# Nanobody Recognition of a Charged and Greasy Helix on an ArnR1-like Winged Helix-Turn-Helix Domain

## The target surface

The target is the ArnR1-like winged helix-turn-helix domain-containing protein from Peptococcaceae bacterium BRH_c8a, and the binder is a nanobody. The site poses a mixed chemical problem. One helix presents arginines, a glutamate and aliphatic side chains close together, and beside it lie an acidic loop and a strand carrying an exposed tyrosine. A binder has to cover the greasy patches without leaving the charges unanswered. All structures and binding outcomes described here come from computation; none has been measured.

Target sequence: MACINPDGTLTRPGRSILEAMRQPAPLNQVSTGSGVPLYRVRSVIRELLVAELAYADGELYQVTEKGIEKLDS

Starting nanobody sequence: QVQLQESGGGLVQPGGSLRLSCAASGSISSIFAMGWYRQVPGKERELVATIMDTGRTLFADSARGRFTISRGNAKNTVYLQMNNLKPEDTAVYYCWSLSETDTVRRTWGQGTQVTVSS

Modelled complex:
């Protein structure tokens, strides 16, 4: 499952995951809020961190300003 | 530990091309992503391109369509091919890597200067 399309836009799962972390949230809460199973959230979080669309602070994840821009476009 | 060594920077005219290389050494088996940042003096670093261990590539909007990123056969060298270069591409380009042992903290190279000027 991919969160970012080749043209740089978000996939539907990518949008749902980032929406679920507009406020700081642990990955299990991101899973319930996005409707994406936890094992898939864990699988794709690396891509969001690398792309700087999300950041981690301990066990909490939150969308970045860049990620919000992607959500609003 | 991972060490990164960039090469391939230089002076080029607008419309020209350059190929940057980044060689990784040390504890490279757990690297899951490598890529490039650039920094214009007085500005914050900008993510330019990423290549993941899965082969997925990601590009900044400013680079998409003009730059490509690839990995060498041994997967410890990454190349950034930059085509149709513009004066606004002038920056210090830094290679970076991320390891599965620390998915938050990037390892950085020392940087290589790219100057696009007539």
């Amino acid at each position: 499952m991919a969160c970012i399309n080749p043209d740089g836009t978000l996939t539907r799962p990518g949008r749902s995951i980032l929406e679920a972390m507009r406020q700081p949230a642990p990955l299990n809460q991101v899973s319930t809020g996005s409707g994406v199973p936890l094992y898939r959230v864990r699988s794709v979080i690396r891509e969001l961190l690398v792309a700087e669309l999300a950041y981690a602070d301990g066990e909490l994840y939150q969308v970045t300003e860049k990620g919000i821009e992607k959500l609003d476009s | 530990q991972v060490q990164l060594q960039e090469s391939g920077g230089g002076l080029v005219q607008p419309g020209g091309s350059l190929r940057l290389s980044c060689a990784a050494s040390g504890s490279i088996s757990s690297i899951f992503a490598m890529g490039w940042y650039r920094q214009v003096p007085g500005k914050e670093r900008e993510l330019v391109a990423t290549i993941m261990d899965t082969g997925r590539t990601l590009f900044a909007d400013s680079a998409r369509g003009r730059f490509t990123i690839s990995r060498g056969n041994a997967k410890n060298t990454v190349y950034l091919q930059m085509n149709n270069l513009k004066p606004e591409d002038t920056a210090v380009y830094y290679c970076w890597s991320l390891s599965e042992t620390d998915t938050v903290r990037r390892t950085w190279g020392q940087g290589t200067q790219v100057t696009v000027s007539s």

Residues are numbered sequentially along each chain, so nanobody positions do not follow the usual antibody schemes.

In the starting model, the target helix contributes Arg46, Glu47, Val50 and Ala51, followed by Glu52 in a loop. Binder Phe32 and Ala33 in CDR1, Thr50 and Met52 in CDR2, and Trp96 and Leu98 in CDR3 all lie against target Val50. Binder Asp53 and Glu100 form salt bridges with target Arg46, and binder Arg56 forms one with target Glu47. Framework residue Tyr37 of the binder hydrogen-bonds to target Glu52.

## CDR1, CDR2 and the flanks of CDR3

The first variant combines A33Y in CDR1 with R106K near the end of CDR3. It is a far poorer predicted binder than the parent, which is retained. In the parent, binder Ala33 sits against target Val50, and the side chain of binder Arg106 hydrogen-bonds to the backbone of Val50. The variant has no reliably modelled placement, so its new contacts cannot be read. The bulk of tyrosine where a small alanine meets the helix is a plausible cause, but the pair does not separate the two substitutions.

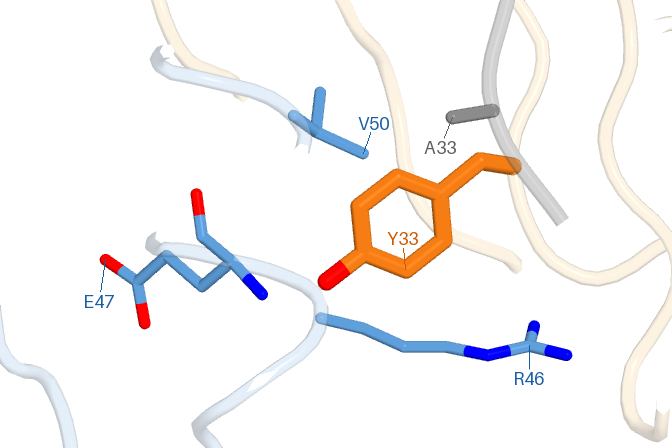
Close-up of A33Y, with the old side chain in gray, the new one in orange, and target residues Arg46, Glu47 and Val50 in blue. The close-ups each come from a single predicted structure, whose polar contacts are dashed; the discussion ignores those that don't recur across predictions.

The next variant carries F32L in CDR1 and R56H in CDR2. Its predicted affinity is essentially unchanged, and the parent stays in place. Binder Leu32 keeps the contacts of Phe32 with target Arg46 and Val50. Binder Arg56 had a salt bridge to target Glu47 and a side-chain hydrogen bond to the backbone of target Ile4; His56 instead hydrogen-bonds to Glu47 and touches Ala2. The likely reason for the small effect is that position 32 stays greasy and position 56 still offers Glu47 a polar partner.

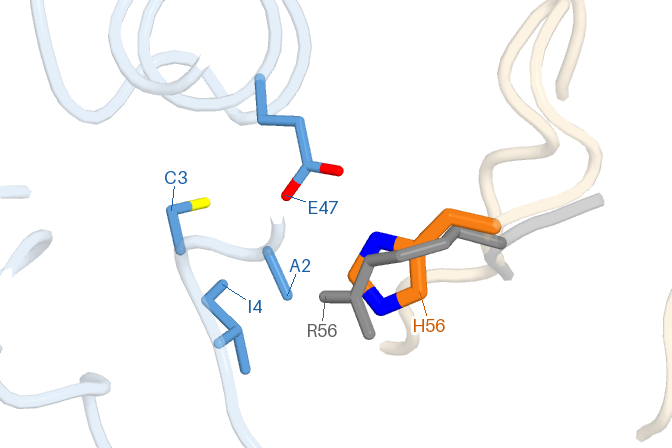
Close-up of R56H, showing target residues Ala2, Cys3, Ile4 and Glu47.

D53E, a single substitution in CDR2, also ranks about level with the parent and is not carried forward. Binder Asp53 makes a salt bridge with target Arg46, and Glu53 makes the same one. Both side chains are negatively charged, which probably explains why the extra length matters little.

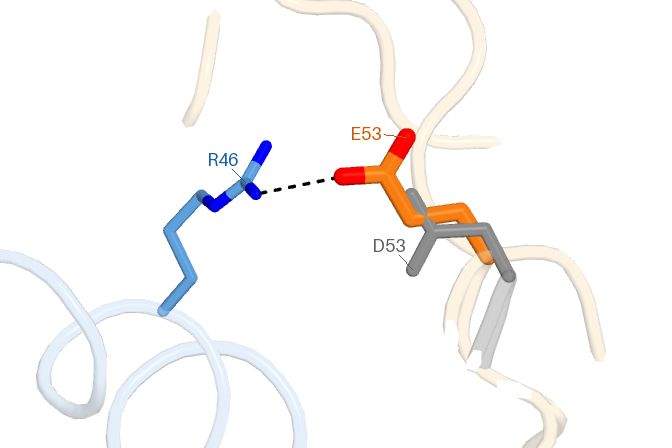
Close-up of D53E, showing target residue Arg46.

A variant with D53V in CDR2 and R106V in CDR3 is predicted to bind about as well as the parent, which again remains. The substitutions remove the salt bridge from binder Asp53 to target Arg46 and the hydrogen bond from binder Arg106 to the backbone of target Val50. Neither valine has a steady contact with the target. The modelled pose shifts, however: binder Met52 gains contact with target Glu47, and binder Leu98 with target Leu49, while binder Phe32 and Ala33 lose Val50. These gains may offset the lost polar contacts, though the model does not prove it.

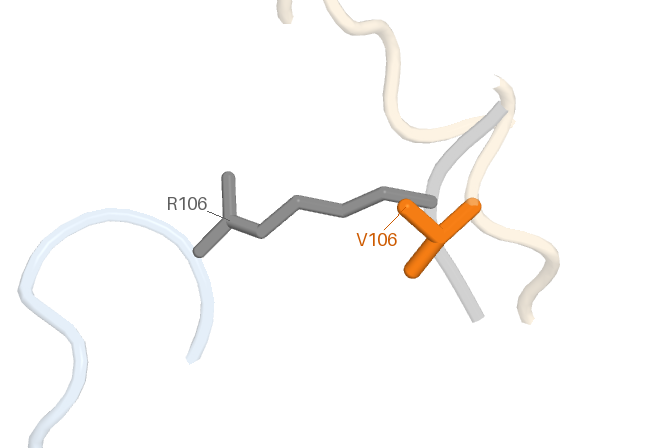
Close-up of R106V, with the old binder laid onto the new pose and no target residue close enough to be drawn.

I28T in CDR1 is paired with T101A in CDR3. Predicted affinity holds steady, and the parent is kept. None of the side chains involved, old or new, has a steady contact with the target. A neutral result is therefore unsurprising, and it says little about what the site prefers.

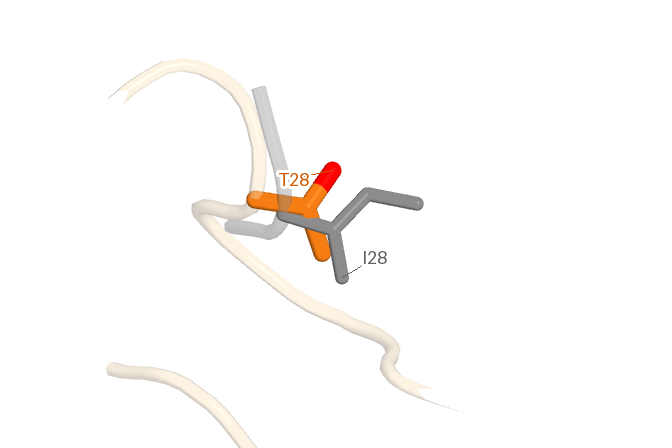
Close-up of I28T, with no target residue close enough to be drawn.

## The second half of CDR3

T103I is a single substitution in CDR3. This variant is a better predicted binder and becomes the new parent. Binder Thr103 only grazes target Leu49, whereas Ile103 rests firmly against it. Exchanging a polar side chain for a larger, fully greasy one plausibly suits an aliphatic neighbor.

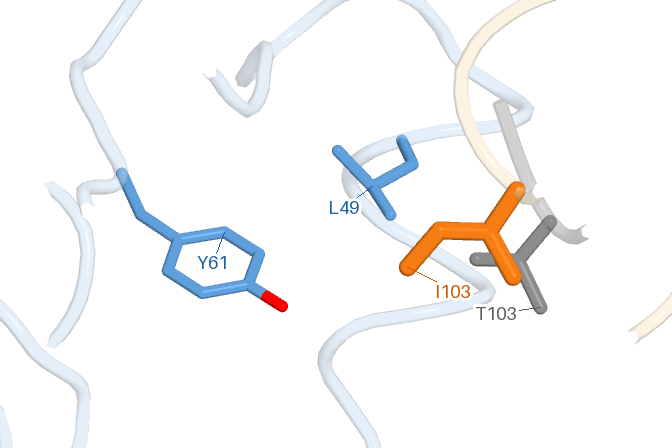
Close-up of T103I, showing target residues Leu49 and Tyr61.

The positions on either side change next, with D102P and V104M made together. The variant ranks higher in predicted affinity, and both substitutions are carried forward. Binder Asp102 had no steady contact; the backbone of Pro102 now hydrogen-bonds to target Arg42. Binder Val104 only skimmed target Ala56, while Met104 reaches Arg42, Ile45, Arg46, Leu49 and Tyr61, and its backbone hydrogen-bonds to Tyr61. The pose also moves, giving binder Glu100 a salt bridge with target Arg42. Methionine's longer greasy side chain may account for some of the predicted gain, but this pair cannot divide the credit.

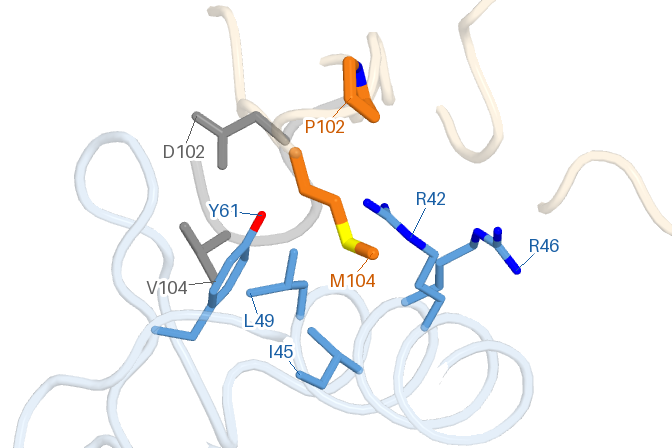
Close-up of V104M and D102P, with the old binder laid onto the new pose and target residues Arg42, Ile45, Arg46, Leu49 and Tyr61 shown.

M104V then restores the original residue at that position while keeping Pro102 and Ile103. Predicted affinity falls, so Met104 stays. Binder Val104 touches target Leu49, Ala56 and Tyr61 but no longer reaches Arg42, Ile45 or Arg46, and the backbone hydrogen bond from binder Pro102 to Arg42 disappears. Valine's shorter side chain is a likely reason. The comparison isolates a predicted benefit for methionine in this setting, while the separate value of Pro102 remains unknown.

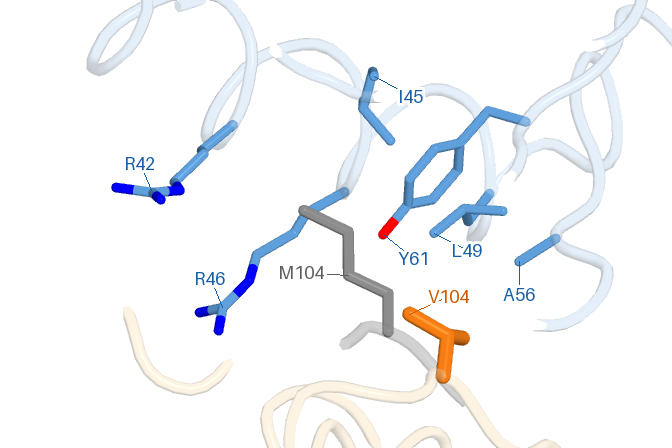
Close-up of M104V, showing target residues Arg42, Ile45, Arg46, Leu49, Ala56 and Tyr61.

## CDR2 and CDR3 side by side

R56M in CDR2 is combined with L98Y in CDR3. The variant is predicted to bind better, and it becomes the parent with both substitutions. After the earlier change of pose, binder Arg56 lies against target Met1 rather than pairing with Glu47; Met56 now contacts Glu47. Binder Tyr98 keeps the contacts of Leu98 with target Leu49 and Val50. Binder Met52 also gains contact with target Arg46, Glu47 and Val50, while framework residue Arg45 of the binder loses its salt bridge with target Glu52. An aromatic ring may cover the aliphatic patch more fully, but the contacts do not show which substitution drives the predicted gain.

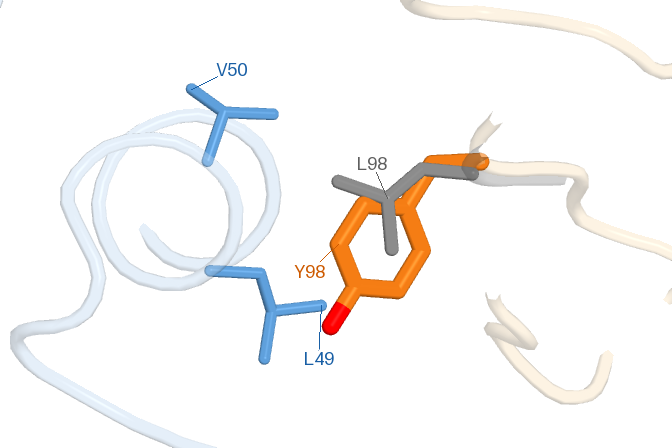
Close-up of L98Y, showing target residues Leu49 and Val50.

L58F, alone in CDR2, is a poorer predicted binder, and the parent is unchanged. Binder Leu58 sits against target Val50 and Ala51. Phe58 gives up both and touches target Met1 instead. Both side chains are greasy, so the larger, rigid ring is probably a poor fit for the space leucine occupies.

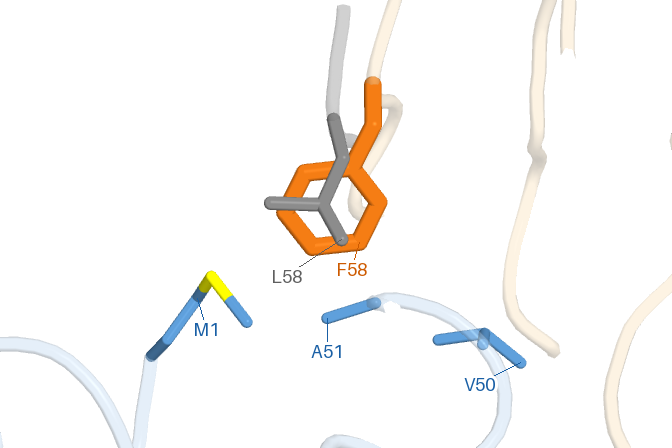
Close-up of L58F, showing target residues Met1, Val50 and Ala51.

The same L58F is next joined by M104V. This variant also ranks lower in predicted affinity and is set aside. Binder Phe58 now touches target Met1 and Val50 but still loses Ala51. Binder Val104 meets Leu49, Ala56 and Tyr61, without Met104's contacts to Arg42, Ile45 and Arg46. A recovered salt bridge between binder Asp53 and target Arg46 does not rescue the prediction. The result agrees with the poorer predictions for each substitution alone, although M104V was tested alone in an earlier parent.

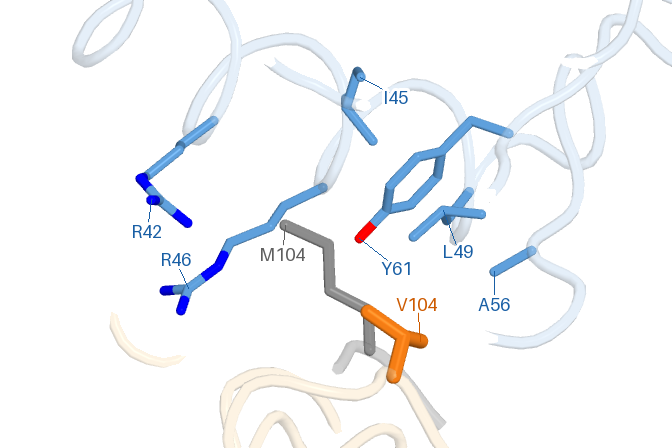
Close-up of M104V in the variant that also carries L58F, showing target residues Arg42, Ile45, Arg46, Leu49, Ala56 and Tyr61.

F32Q in CDR1 and M104F in CDR3 form the next variant. It is predicted to bind far worse, so neither is retained. Binder Phe32 had contacted target Arg46, which Gln32 only grazes. Binder Phe104 meets target Leu49, Ala56 and Tyr61, but loses Arg42, Ile45 and Arg46. The pose shifts as well, and binder Leu58 gives up Val50 and Ala51. Loss of a greasy side chain at position 32 may contribute, but the pair leaves the blame shared.

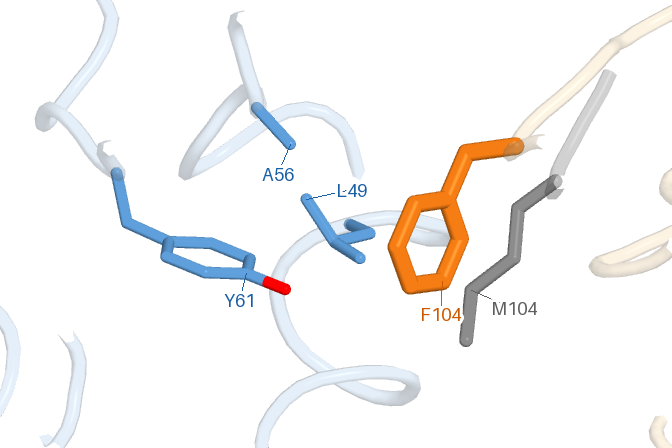
Close-up of M104F, with the old binder laid onto the new pose and target residues Leu49, Ala56 and Tyr61 shown.

L58R in CDR2 accompanies I103L in CDR3. Predicted affinity drops, and the parent remains. Binder Arg58 leaves target Val50 and Ala51 for Met1. Binder Leu103 keeps the contacts that Ile103 makes in this parent, with target Gly58 and Glu59. The charged arginine is the likelier problem, since it replaces a greasy side chain against aliphatic residues, but the variant does not test it alone.

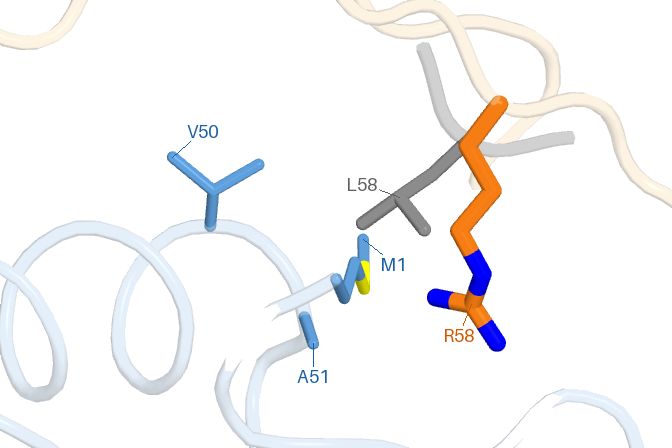
Close-up of L58R, showing target residues Met1, Val50 and Ala51.

F32N is then paired with R106F. The variant ranks far lower in predicted affinity, and the parent is kept. Binder Phe32 contacts target Arg46, while Arg106 in this pose only skims Leu49 and Glu52. No trustworthy placement emerges for the variant, so its contacts cannot explain the fall. Swapping a greasy residue for polar asparagine at position 32 is one possible cause; a bulky ring at position 106 is another.

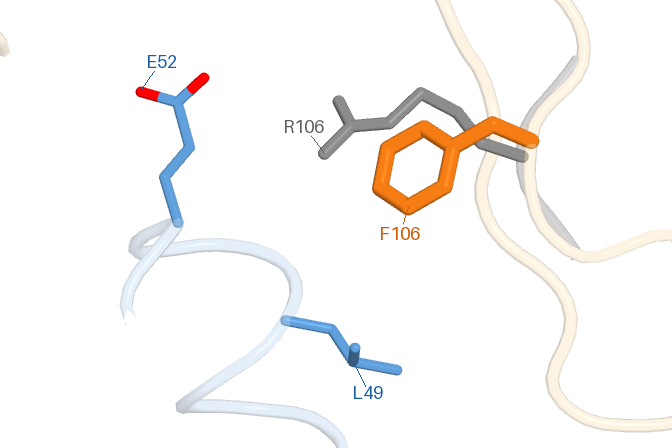
Close-up of R106F, with the variant laid onto the earlier design's pose and target residues Leu49 and Glu52 shown.

M56K and L58F, both in CDR2, come next. Together they make a poorer predicted binder, and neither is adopted. Binder Lys56 forms a salt bridge with target Glu47, as its charge would suggest. Binder Phe58 leaves target Val50 and Ala51 and lies against Glu47, while binder Met104 loses Arg42 and Ile45. L58F alone already lowers predicted affinity, so the effect of Lys56 itself stays open.

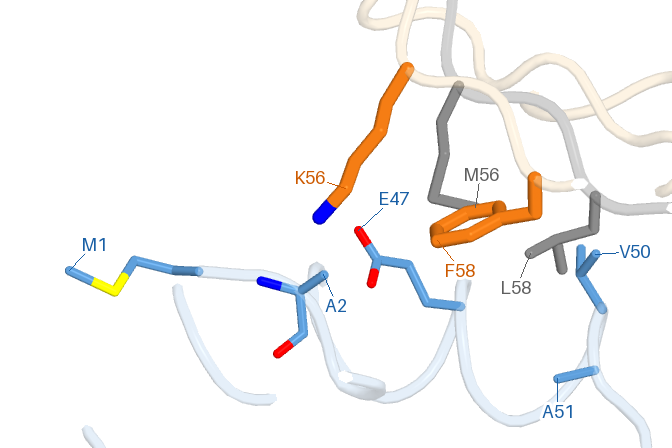
Close-up of L58F and M56K, showing target residues Met1, Ala2, Glu47, Val50 and Ala51.

I103V is a single substitution in CDR3. It ranks about the same as the parent, which is left unchanged. Binder Ile103 contacts target Gly58 and Glu59; Val103 keeps Glu59 but loses Gly58. The two side chains are similarly greasy and differ little in size, which fits the near-neutral prediction.

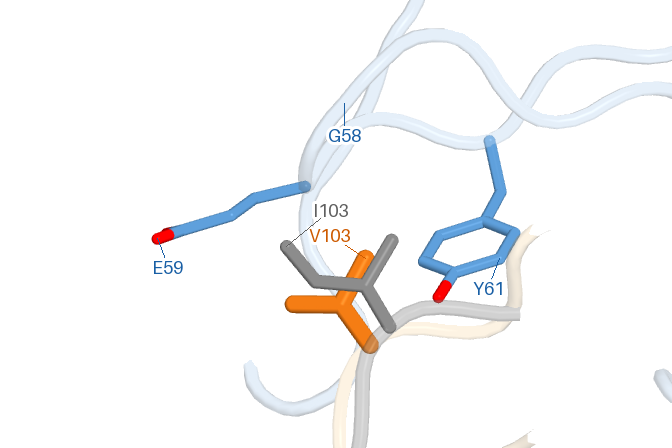
Close-up of I103V, showing target residues Gly58, Glu59 and Tyr61.

## The best design

The best predicted binder is the parent that carries T103I, D102P, V104M, R56M and L98Y. It ranks far better than the starting nanobody in predicted affinity, and its modelled interface is confident.

Best nanobody sequence: QVQLQESGGGLVQPGGSLRLSCAASGSISSIFAMGWYRQVPGKERELVATIMDTGMTLFADSARGRFTISRGNAKNTVYLQMNNLKPEDTAVYYCWSYSETPIMRRTWGQGTQVTVSS

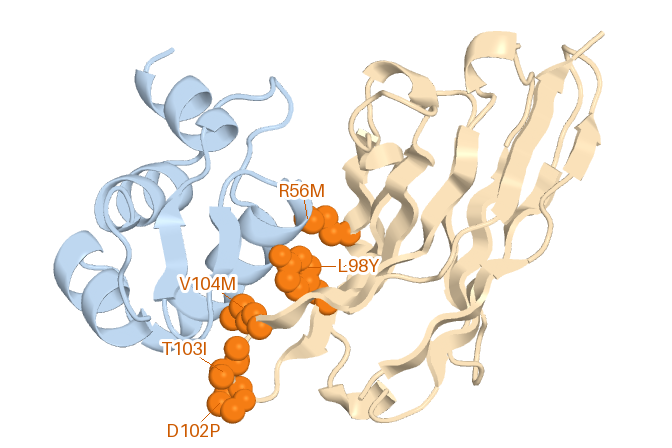
The whole final complex, with the target in pale blue, the binder in pale orange, and the side chains that differ from the start as orange spheres.

## What this target wants from a binder

The predictions favor a largely greasy CDR3 laid along the target helix and reaching the neighboring strand. Binder position 104 wants methionine: valine is predicted to be worse when tested alone, and phenylalanine appears only in a much poorer pair. Position 103 favors an aliphatic side chain, with isoleucine predicted to beat threonine and valine about equal to isoleucine. Tyrosine at 98 and proline at 102 belong to improved pairs, so their individual worth is unproven.

In CDR2, position 58 favors leucine against target Val50 and Ala51. Phenylalanine is predicted to be worse there by itself, and arginine occurs in a poorer pair. Position 56 is less settled: methionine belongs to an improved pair, histidine to a neutral one, and lysine to a poorer one that also carries L58F. At position 32 in CDR1, a greasy residue looks safest. Leucine appears in a neutral pair, whereas glutamine and asparagine each appear in much poorer ones.

Charge still has a place. Binder Glu100 pairs with target Arg42 and Arg46 in the final model and is a sensible residue to keep, though no variant tests it. Binder position 53 seems tolerant, at least in the starting design. The main things to avoid are a shortened side chain at 104 and a bulky ring at 58. More tentatively, the predictions also advise against polar residues at 32, a charged one at 58, and tyrosine at 33.